Biochemist: How does the starting design sit on its target, the large ribosomal subunit protein uL22 from an unclassified Candidatus Omnitrophota bacterium?

Target: MITRASARYVRISPRKTRKVMDMVRGMSVVKAEALLSHLSKRPCLYIKRVLKSAVDSADKLFHIPASSLYISLIKADQGPIIKRFKAASMGRAGEFLHRTSHIIIELDKIKVPERKVTVKTGKTEKEVQIKKKQTTRRTERK

Starting minibinder: SGSDSEDEEEERELIMDFIEDIKEIKNPAVRIEVLEILKEVTKDPYMRRKLDALIAEAERELAEEENQ

The two are predicted to dock like this:
Amino acid sequence: MITRASARYVRISPRKTRKVMDMVRGMSVVKAEALLSHLSKRPCLYIKRVLKSAVDSADKLFHIPASSLYISLIKADQGPIIKRFKAASMGRAGEFLHRTSHIIIELDKIKVPERKVTVKTGKTEKEVQIKKKQTTRRTERK
Amino acid sequence: SGSDSEDEEEERELIMDFIEDIKEIKNPAVRIEVLEILKEVTKDPYMRRKLDALIAEAERELAEEENQ
């Protein structure tokens, strides 16, 4: 875990927020920010803010760019229930229960694929490295 | 079971809400990028096919802009 950020007492239910979280869990920060930046739903707005905070911390504290980070943990813990009295939006006076959530995001570095993945596939980092070496060698041979 | 059916309906509703937001993206290249990300995380085969259709539509829009 490189960085962690949280938002507490967010006025959204954990259920709605977890659906969005399931979608972005394990996603690279670049992809997650791209997706969330275009979504206007409240869970997405809060997740985007917490994600940005974690990314900013990684940049400032460890000088790790967002392109090297992925969401290693994202969850919503249940927070306290807030009791509200007003029915302006419903037309009936009474008490309402507003659920809150604690959003937690942890970021980690995207794994370098050089170690074990090269055993069989050999089509990701290995191909890129081969092209770089071949280009350099051919330039020099000329 | 009805629990599984409700989860599928909730995912479809969420994805439809996201599609409404994504359609407001004016740049078709950006819209394609976001749609592909959404497709990567979408489990429902019907929604994946809908996303594919939207991607194809945006690709046609992008090609038309290049011909202008």

Structural biologist: It lays two helices across the target. On helix 1, Asp7 and Glu10 form salt bridges with the target's Arg15, and Asp7 also with Lys19, while Leu14, Ile15 and Phe18 gather around the target's Met23. On helix 2, Val34 and Ile37 rest against the target's Leu35, and Glu40 pairs with its Lys31. Every structure and outcome here is computed, with no measurement behind it.

Biochemist: What happens with Leu14→Ala/Ile25→Leu/Val30→Ala/Glu33→Asp?

Structural biologist: Leu14 lies against the target's Lys19, Val20 and Met23, and Ile25 against His38. Val30 and Glu33 only graze the target's His38 and Ala34, respectively. This variant scores far below the starting design, our template, and has no reliable pose. Alanine probably leaves a hollow where leucine covered nonpolar surface, though the other mutations may contribute.

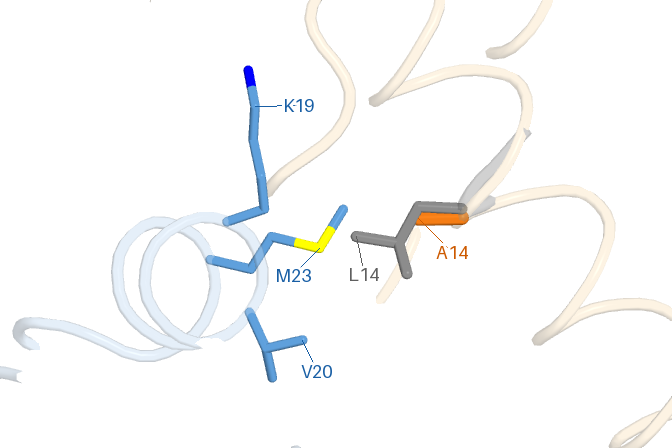
Leu14→Ala overlaid on the template's pose, with the old side chain gray, the new one orange and target Lys19, Val20 and Met23 blue. The close-ups each come from a single predicted structure, whose polar contacts are dashed; the description keeps to bonds found in a majority of the models.

Biochemist: And Leu14→Met/Asp17→Trp/Phe18→Leu/Asp21→Met?

Structural biologist: Besides Leu14, this changes Asp17, beside the target's Lys41, and Phe18, against its Met23, Leu39 and Cys44. Asp21 touches the target's Leu39 and hydrogen-bonds to Ser40, including its backbone. The result is far below the template, with no dependable placement. Methionine cannot reproduce aspartate's hydrogen bonds, which is one plausible cost.

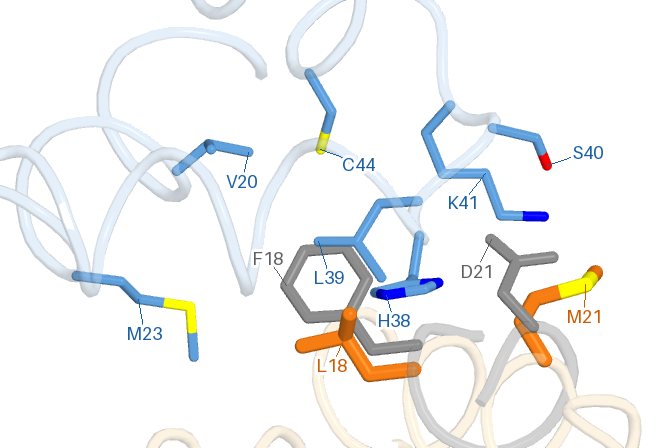
Asp21→Met and Phe18→Leu overlaid on the template's pose, near target Met23, Leu39 and Ser40.

Biochemist: How about Glu10→Gln/Leu14→Asn/Ile15→Arg?

Structural biologist: Glu10 pairs with the target's Arg15, while Leu14 and Ile15 both touch Met23. Again the variant scores far below, and its position is uncertain. It removes a negative charge beside basic residues and puts polar groups against a greasy patch; either could hurt.

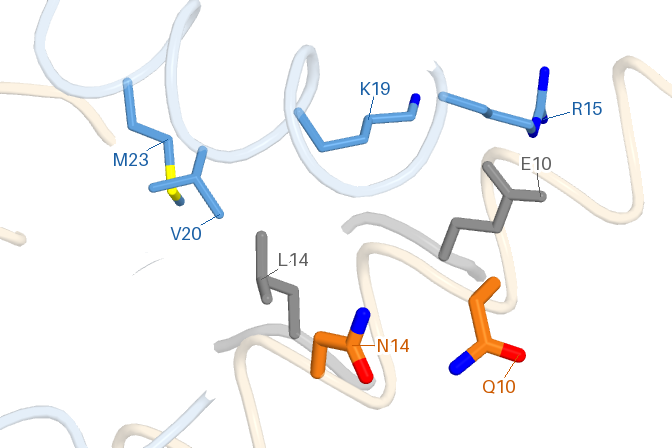
Leu14→Asn and Glu10→Gln overlaid on the template's pose, near target Arg15, Lys19, Val20 and Met23.

Biochemist: What does Phe18→Ser/Val34→Ile/Val41→Gly do?

Structural biologist: Phe18 and Val41 both contact the target's Met23, and Val34 meets Leu35 and His38. This one scores above the template and replaces it. The pose shifts: Ser18 touches the target's Leu39, Ile34 sits against Ala34 and His38, and Gly41 just brushes Met23 and Met27. The binder's Leu14 now reaches Lys41, Asp17 forms a salt bridge with that lysine, and Leu38 meets Leu35. Removing bulk may let the helices settle differently, but no single mutation can claim the gain.

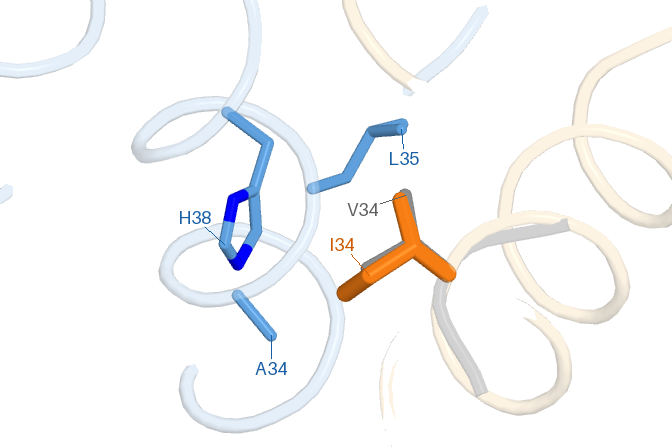
Val34→Ile beside target Ala34, Leu35 and His38.

Biochemist: From that template, what about Ile25→Tyr/Val30→Leu/Ile37→Val/Leu38→Phe?

Structural biologist: Ile25 rests on the target's His38, which Val30 skims. Ile37 spans the target's Met27, Lys31 and Leu35, and Leu38 also touches Leu35. The variant falls far below the template, without a credible pose. Shortening one helix 2 side chain while enlarging its neighbor may spoil the fit around Leu35.

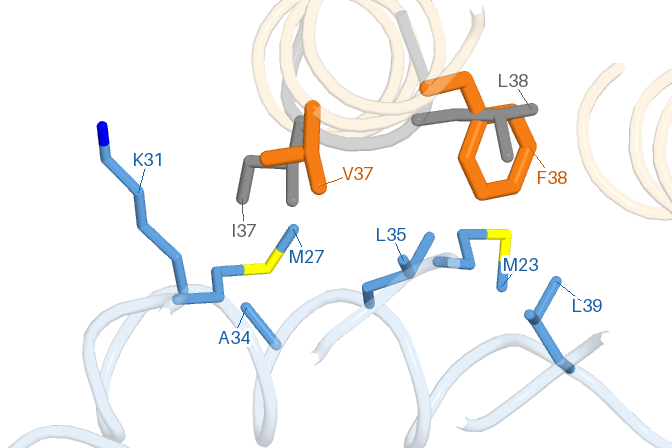
Ile37→Val and Leu38→Phe overlaid on the template's pose, near target Met27, Lys31 and Leu35.

Biochemist: And Glu10→Gly/Ile22→Trp/Ile37→Val/Gly41→Met?

Structural biologist: Glu10 contacts the target's Arg15 and Lys19, and Ile22 has no lasting target contact. Ile37 reaches Met27, Lys31 and Leu35, while Gly41 lies lightly by Met23 and Met27. It scores far below, with no trustworthy arrangement. Glycine at 10 removes a salt bridge and tends to loosen a helix, and methionine may crowd position 41.

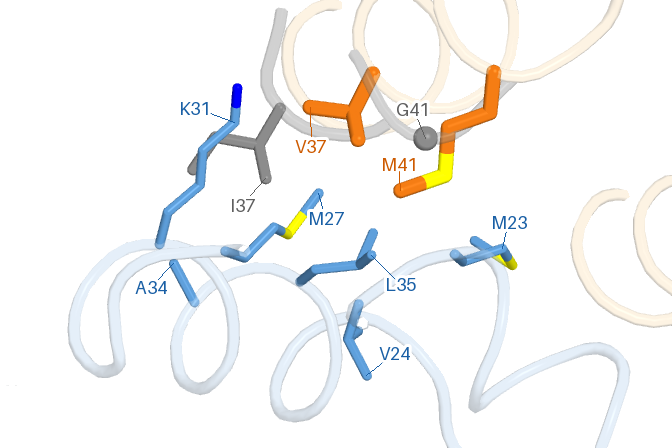
Ile37→Val and Gly41→Met near target Met23, Met27, Lys31 and Leu35.

Biochemist: Where does Asp7→His/Leu14→Phe/Ile37→Val land?

Structural biologist: Asp7 pairs with the target's Arg15 and Lys19, Leu14 nestles among Lys19, Val20, Met23 and Lys41, and Ile37 sits as before. It lands far below the template, and no clear pose emerges. Histidine gives up the negative charge, and a rigid ring may fit poorly in leucine's place.

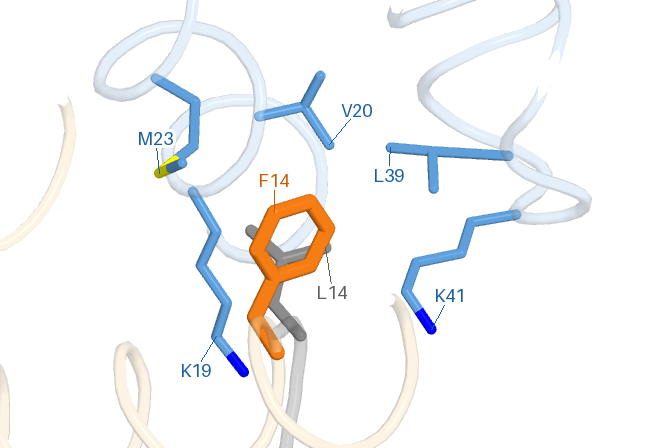
Leu14→Phe among target Lys19, Val20, Met23 and Lys41.

Biochemist: What of Glu10→Tyr/Ser18→Arg/Glu40→Tyr?

Structural biologist: The glutamates form salt bridges with the target's Arg15 and Lys31, respectively, and Ser18 touches Leu39. The variant scores far below and cannot be placed with confidence. Trading acids for tyrosines while adding arginine probably suits this positively charged surface poorly.

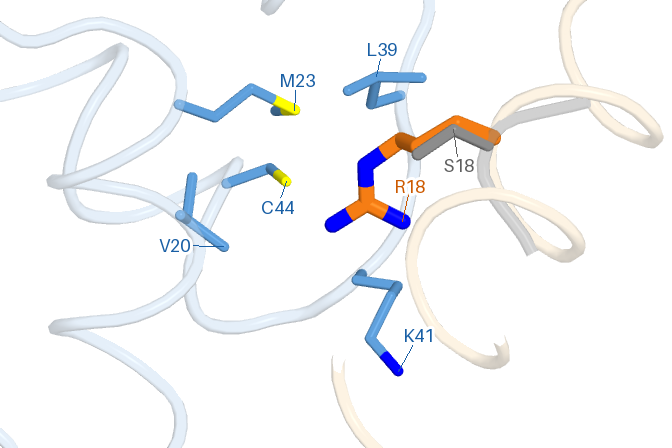
Ser18→Arg overlaid on the template's pose, near target Met23, Leu39 and Lys41.

Biochemist: How does Asp7→Glu/Ser18→Lys/Ile34→Leu/Ile37→Val fare?

Structural biologist: Asp7 engages the target's Arg15 and Lys19, Ser18 meets Leu39, Ile34 lies on Ala34 and His38, and Ile37 borders Leu35. It comes out far below the template, its pose unresolved. Lysine near the target's Lys41 may be repelled. Ile37→Val keeps appearing in low-scoring variants, but always in company, so its own effect is unknown.

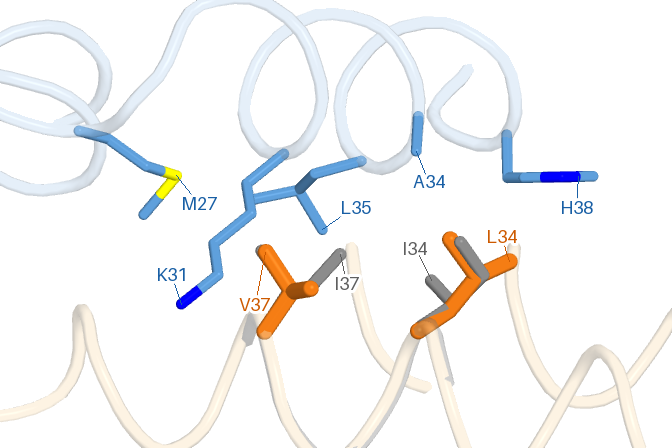
Ile34→Leu and Ile37→Val overlaid on the template's pose, near target Lys31, Ala34, Leu35 and His38.

Biochemist: What about Asp7→Tyr alone?

Structural biologist: Asp7 makes salt bridges to the target's Arg15 and Lys19. Changing it puts the variant far below the template. Tyr7 leans on Lys19, but the salt bridges are gone, the pose shifts and the binder's Leu14 loses Lys41. This suggests that aspartate helps hold the helix in position, in a way that a neutral ring cannot.

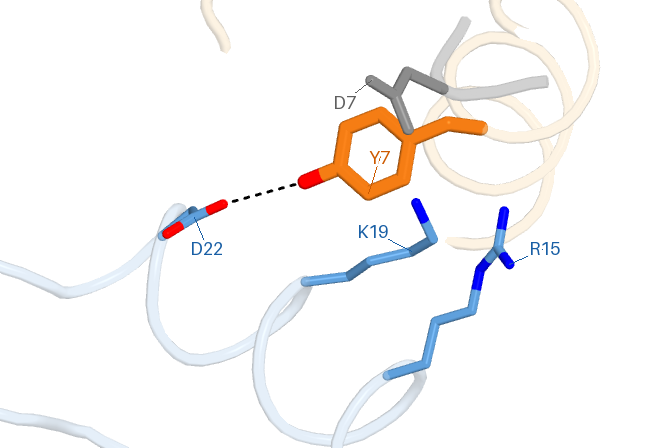
Asp7→Tyr near target Arg15, Lys19 and Asp22.

Biochemist: And Lys23→Arg?

Structural biologist: The binder's Lys23, on helix 1, has no persistent target contact. The variant scores about level with the template, which stays. Arginine makes no lasting contact either and keeps the same charge, so presumably little changes.

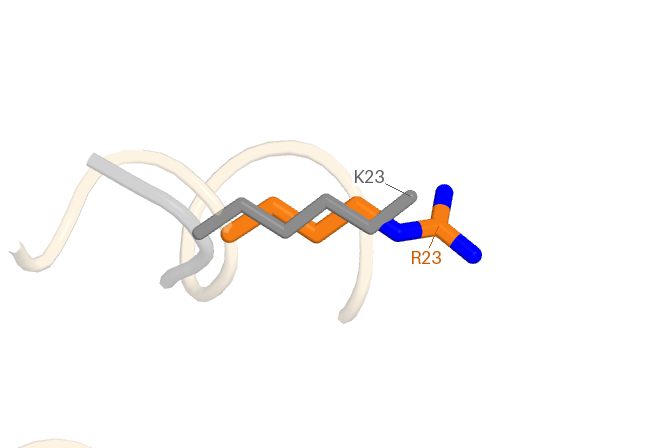
Lys23→Arg, with no target residue close enough to draw.

Biochemist: What happens next door, with Glu24→Lys?

Structural biologist: Glu24 also lacks a steady partner on the target. This variant scores above the template and takes its place. Lys24 gains no regular contact, so the interface contacts don't explain the result. The charge reversal might act within the binder, whose first helix is very acidic.

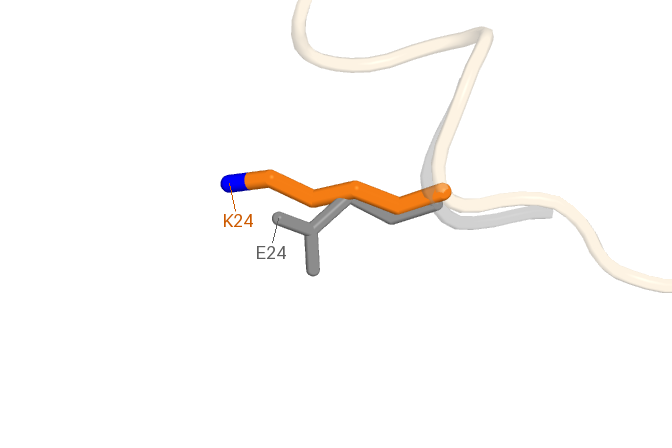
Glu24→Lys, with no target residue within drawing distance.

Biochemist: With Lys24 in place, what does Gly2→His/Glu11→Met/Asp17→Glu/Glu57→Gln do?

Structural biologist: Of these, only Asp17 consistently touches the target, lying against Lys41 and forming a salt bridge with it. The combination scores above the template and is carried forward. Met11 now rests on the target's Met23, Glu17 keeps the salt bridge, and His2 and Gln57 make no sustained contact. Extra nonpolar cover for Met23 is a plausible reason, though Met11 is never tested alone.

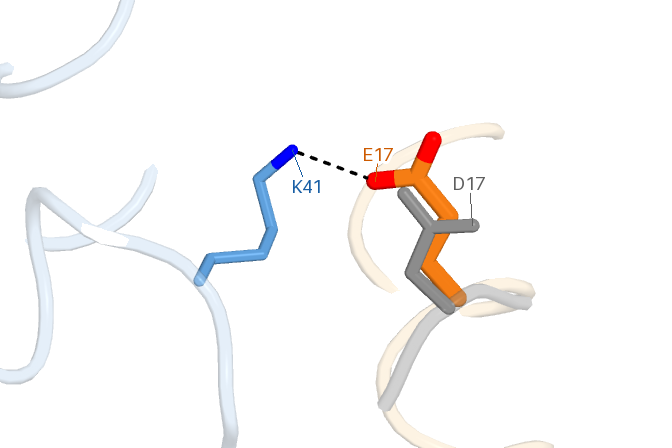
Asp17→Glu beside target Lys41.

Biochemist: Then Glu10→Asp/Ile25→Ser/Leu38→Ile/Leu62→Ile?

Structural biologist: Glu10 now pairs with the target's Arg15 and Lys19, Ile25 touches His38, and Leu38 contacts Met23 and Leu35. Leu62, on helix 3, has no stable target contact. The variant scores far below, with no convincing pose. Aspartate keeps the charge but may lack the reach, and the mutations at 25 and 38 could disturb nonpolar packing.

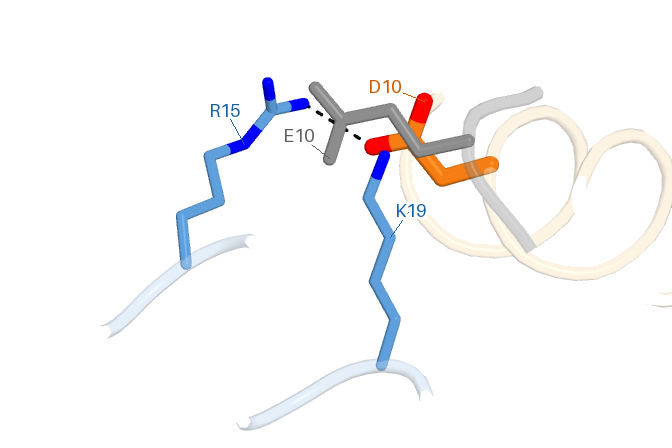
Glu10→Asp near target Arg15 and Lys19.

Biochemist: How about Glu10→Gln/Glu17→Ser/Asp21→Lys?

Structural biologist: Glu10 pairs with the target's Arg15 and Lys19, Glu17 pairs with Lys41, and Asp21 hydrogen-bonds to Ser40. Replacing them leaves the variant far below the template. Gln10 and Ser17 merely graze their old partners, while Lys21 moves to the target's His38 and the backbone of Ser37. In the shifted pose, Ser18 bonds to the Ser40 backbone, Leu14 meets Leu39 and Ile34 meets Leu35. However, Leu14 leaves Lys19 and Met23, and Asp7 loses Lys19. Together, the acids seem to keep helix 1 aligned.

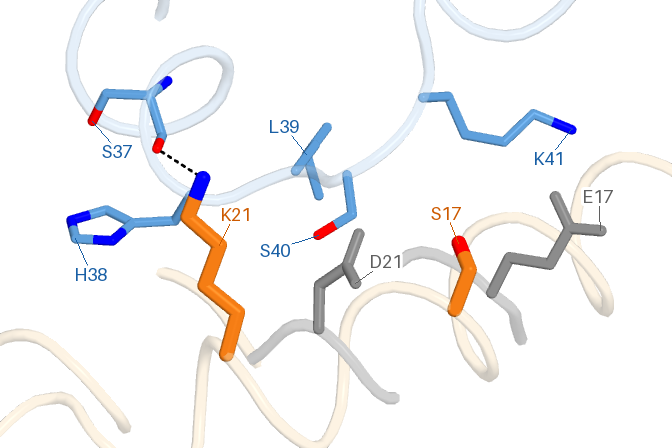
Asp21→Lys and Glu17→Ser near target Ser37, His38, Ser40 and Lys41.

Biochemist: And Glu59→Tyr?

Structural biologist: Glu59 sits on helix 3, with no enduring target contact. The variant scores roughly even with the template and isn't adopted. Tyrosine finds no steady partner either, which probably explains the tolerance.

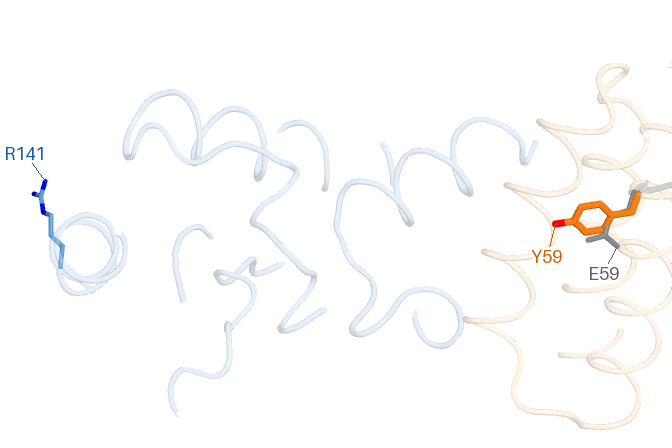
Glu59→Tyr with target Arg141.

Biochemist: What does Ile22→Val/Leu38→Phe/Ile55→Gln give?

Structural biologist: Ile22 brushes the target's Leu39, Leu38 lies against Met23 and Leu35, and Ile55 has no regular target contact. It scores far below the template and lacks a reliable pose. Phenylalanine may again be too bulky at 38, or losing the isoleucines may weaken the binder's own core.

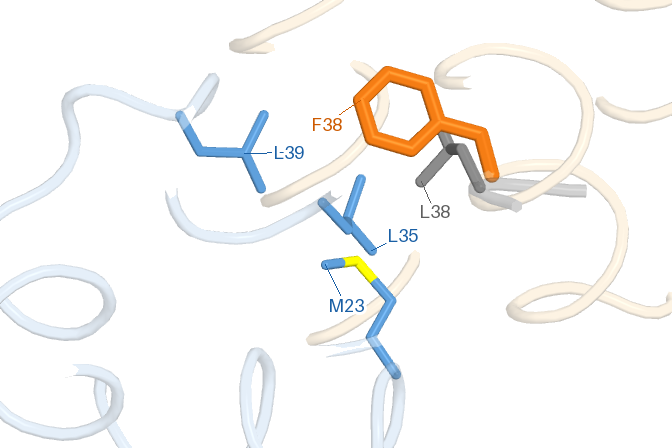
Leu38→Phe overlaid on the template's pose, near target Met23, Leu35 and Leu39.

Biochemist: Which design is best overall?

Structural biologist: The one carrying Gly2→His/Glu11→Met/Asp17→Glu/Phe18→Ser/Glu24→Lys/Val34→Ile/Val41→Gly/Glu57→Gln. It scores far above the start, and its interface is predicted with confidence.

Final design: SHSDSEDEEEMRELIMESIEDIKKIKNPAVRIEILEILKEGTKDPYMRRKLDALIAQAERELAEEENQ

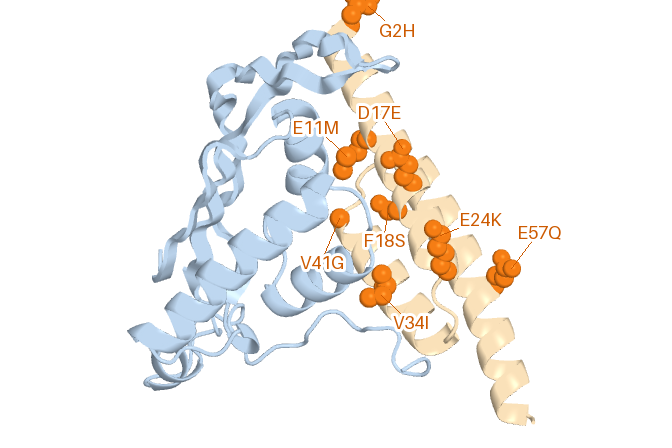
The final complex, with the target pale blue, the binder pale orange and side chains that differ from the start as orange spheres.

Biochemist: So what does this target want from a binder?

Structural biologist: The predictions favor a nonpolar center bordered by acids. On the binder, Met11, Leu14 and Leu38 cover the target's Met23, Ile37 and Leu38 meet Leu35, and Ile25 and Ile34 rest on His38. Around them, Asp7 and Glu10 face the target's Arg15 and Lys19 region, Glu17 pairs with Lys41, Glu40 pairs with Lys31, and Asp21 hydrogen-bonds to Ser40. Small residues at 18 and 41 are favored as part of a set with Ile34, and Lys24 helps for reasons the contacts leave open.

The predictions disfavor removing the interface acids, putting long basic side chains at 18, and reshaping Leu14, Ile37 or Leu38. Among those warnings, only Asp7→Tyr is isolated; the rest come from combined mutations and are less certain position by position.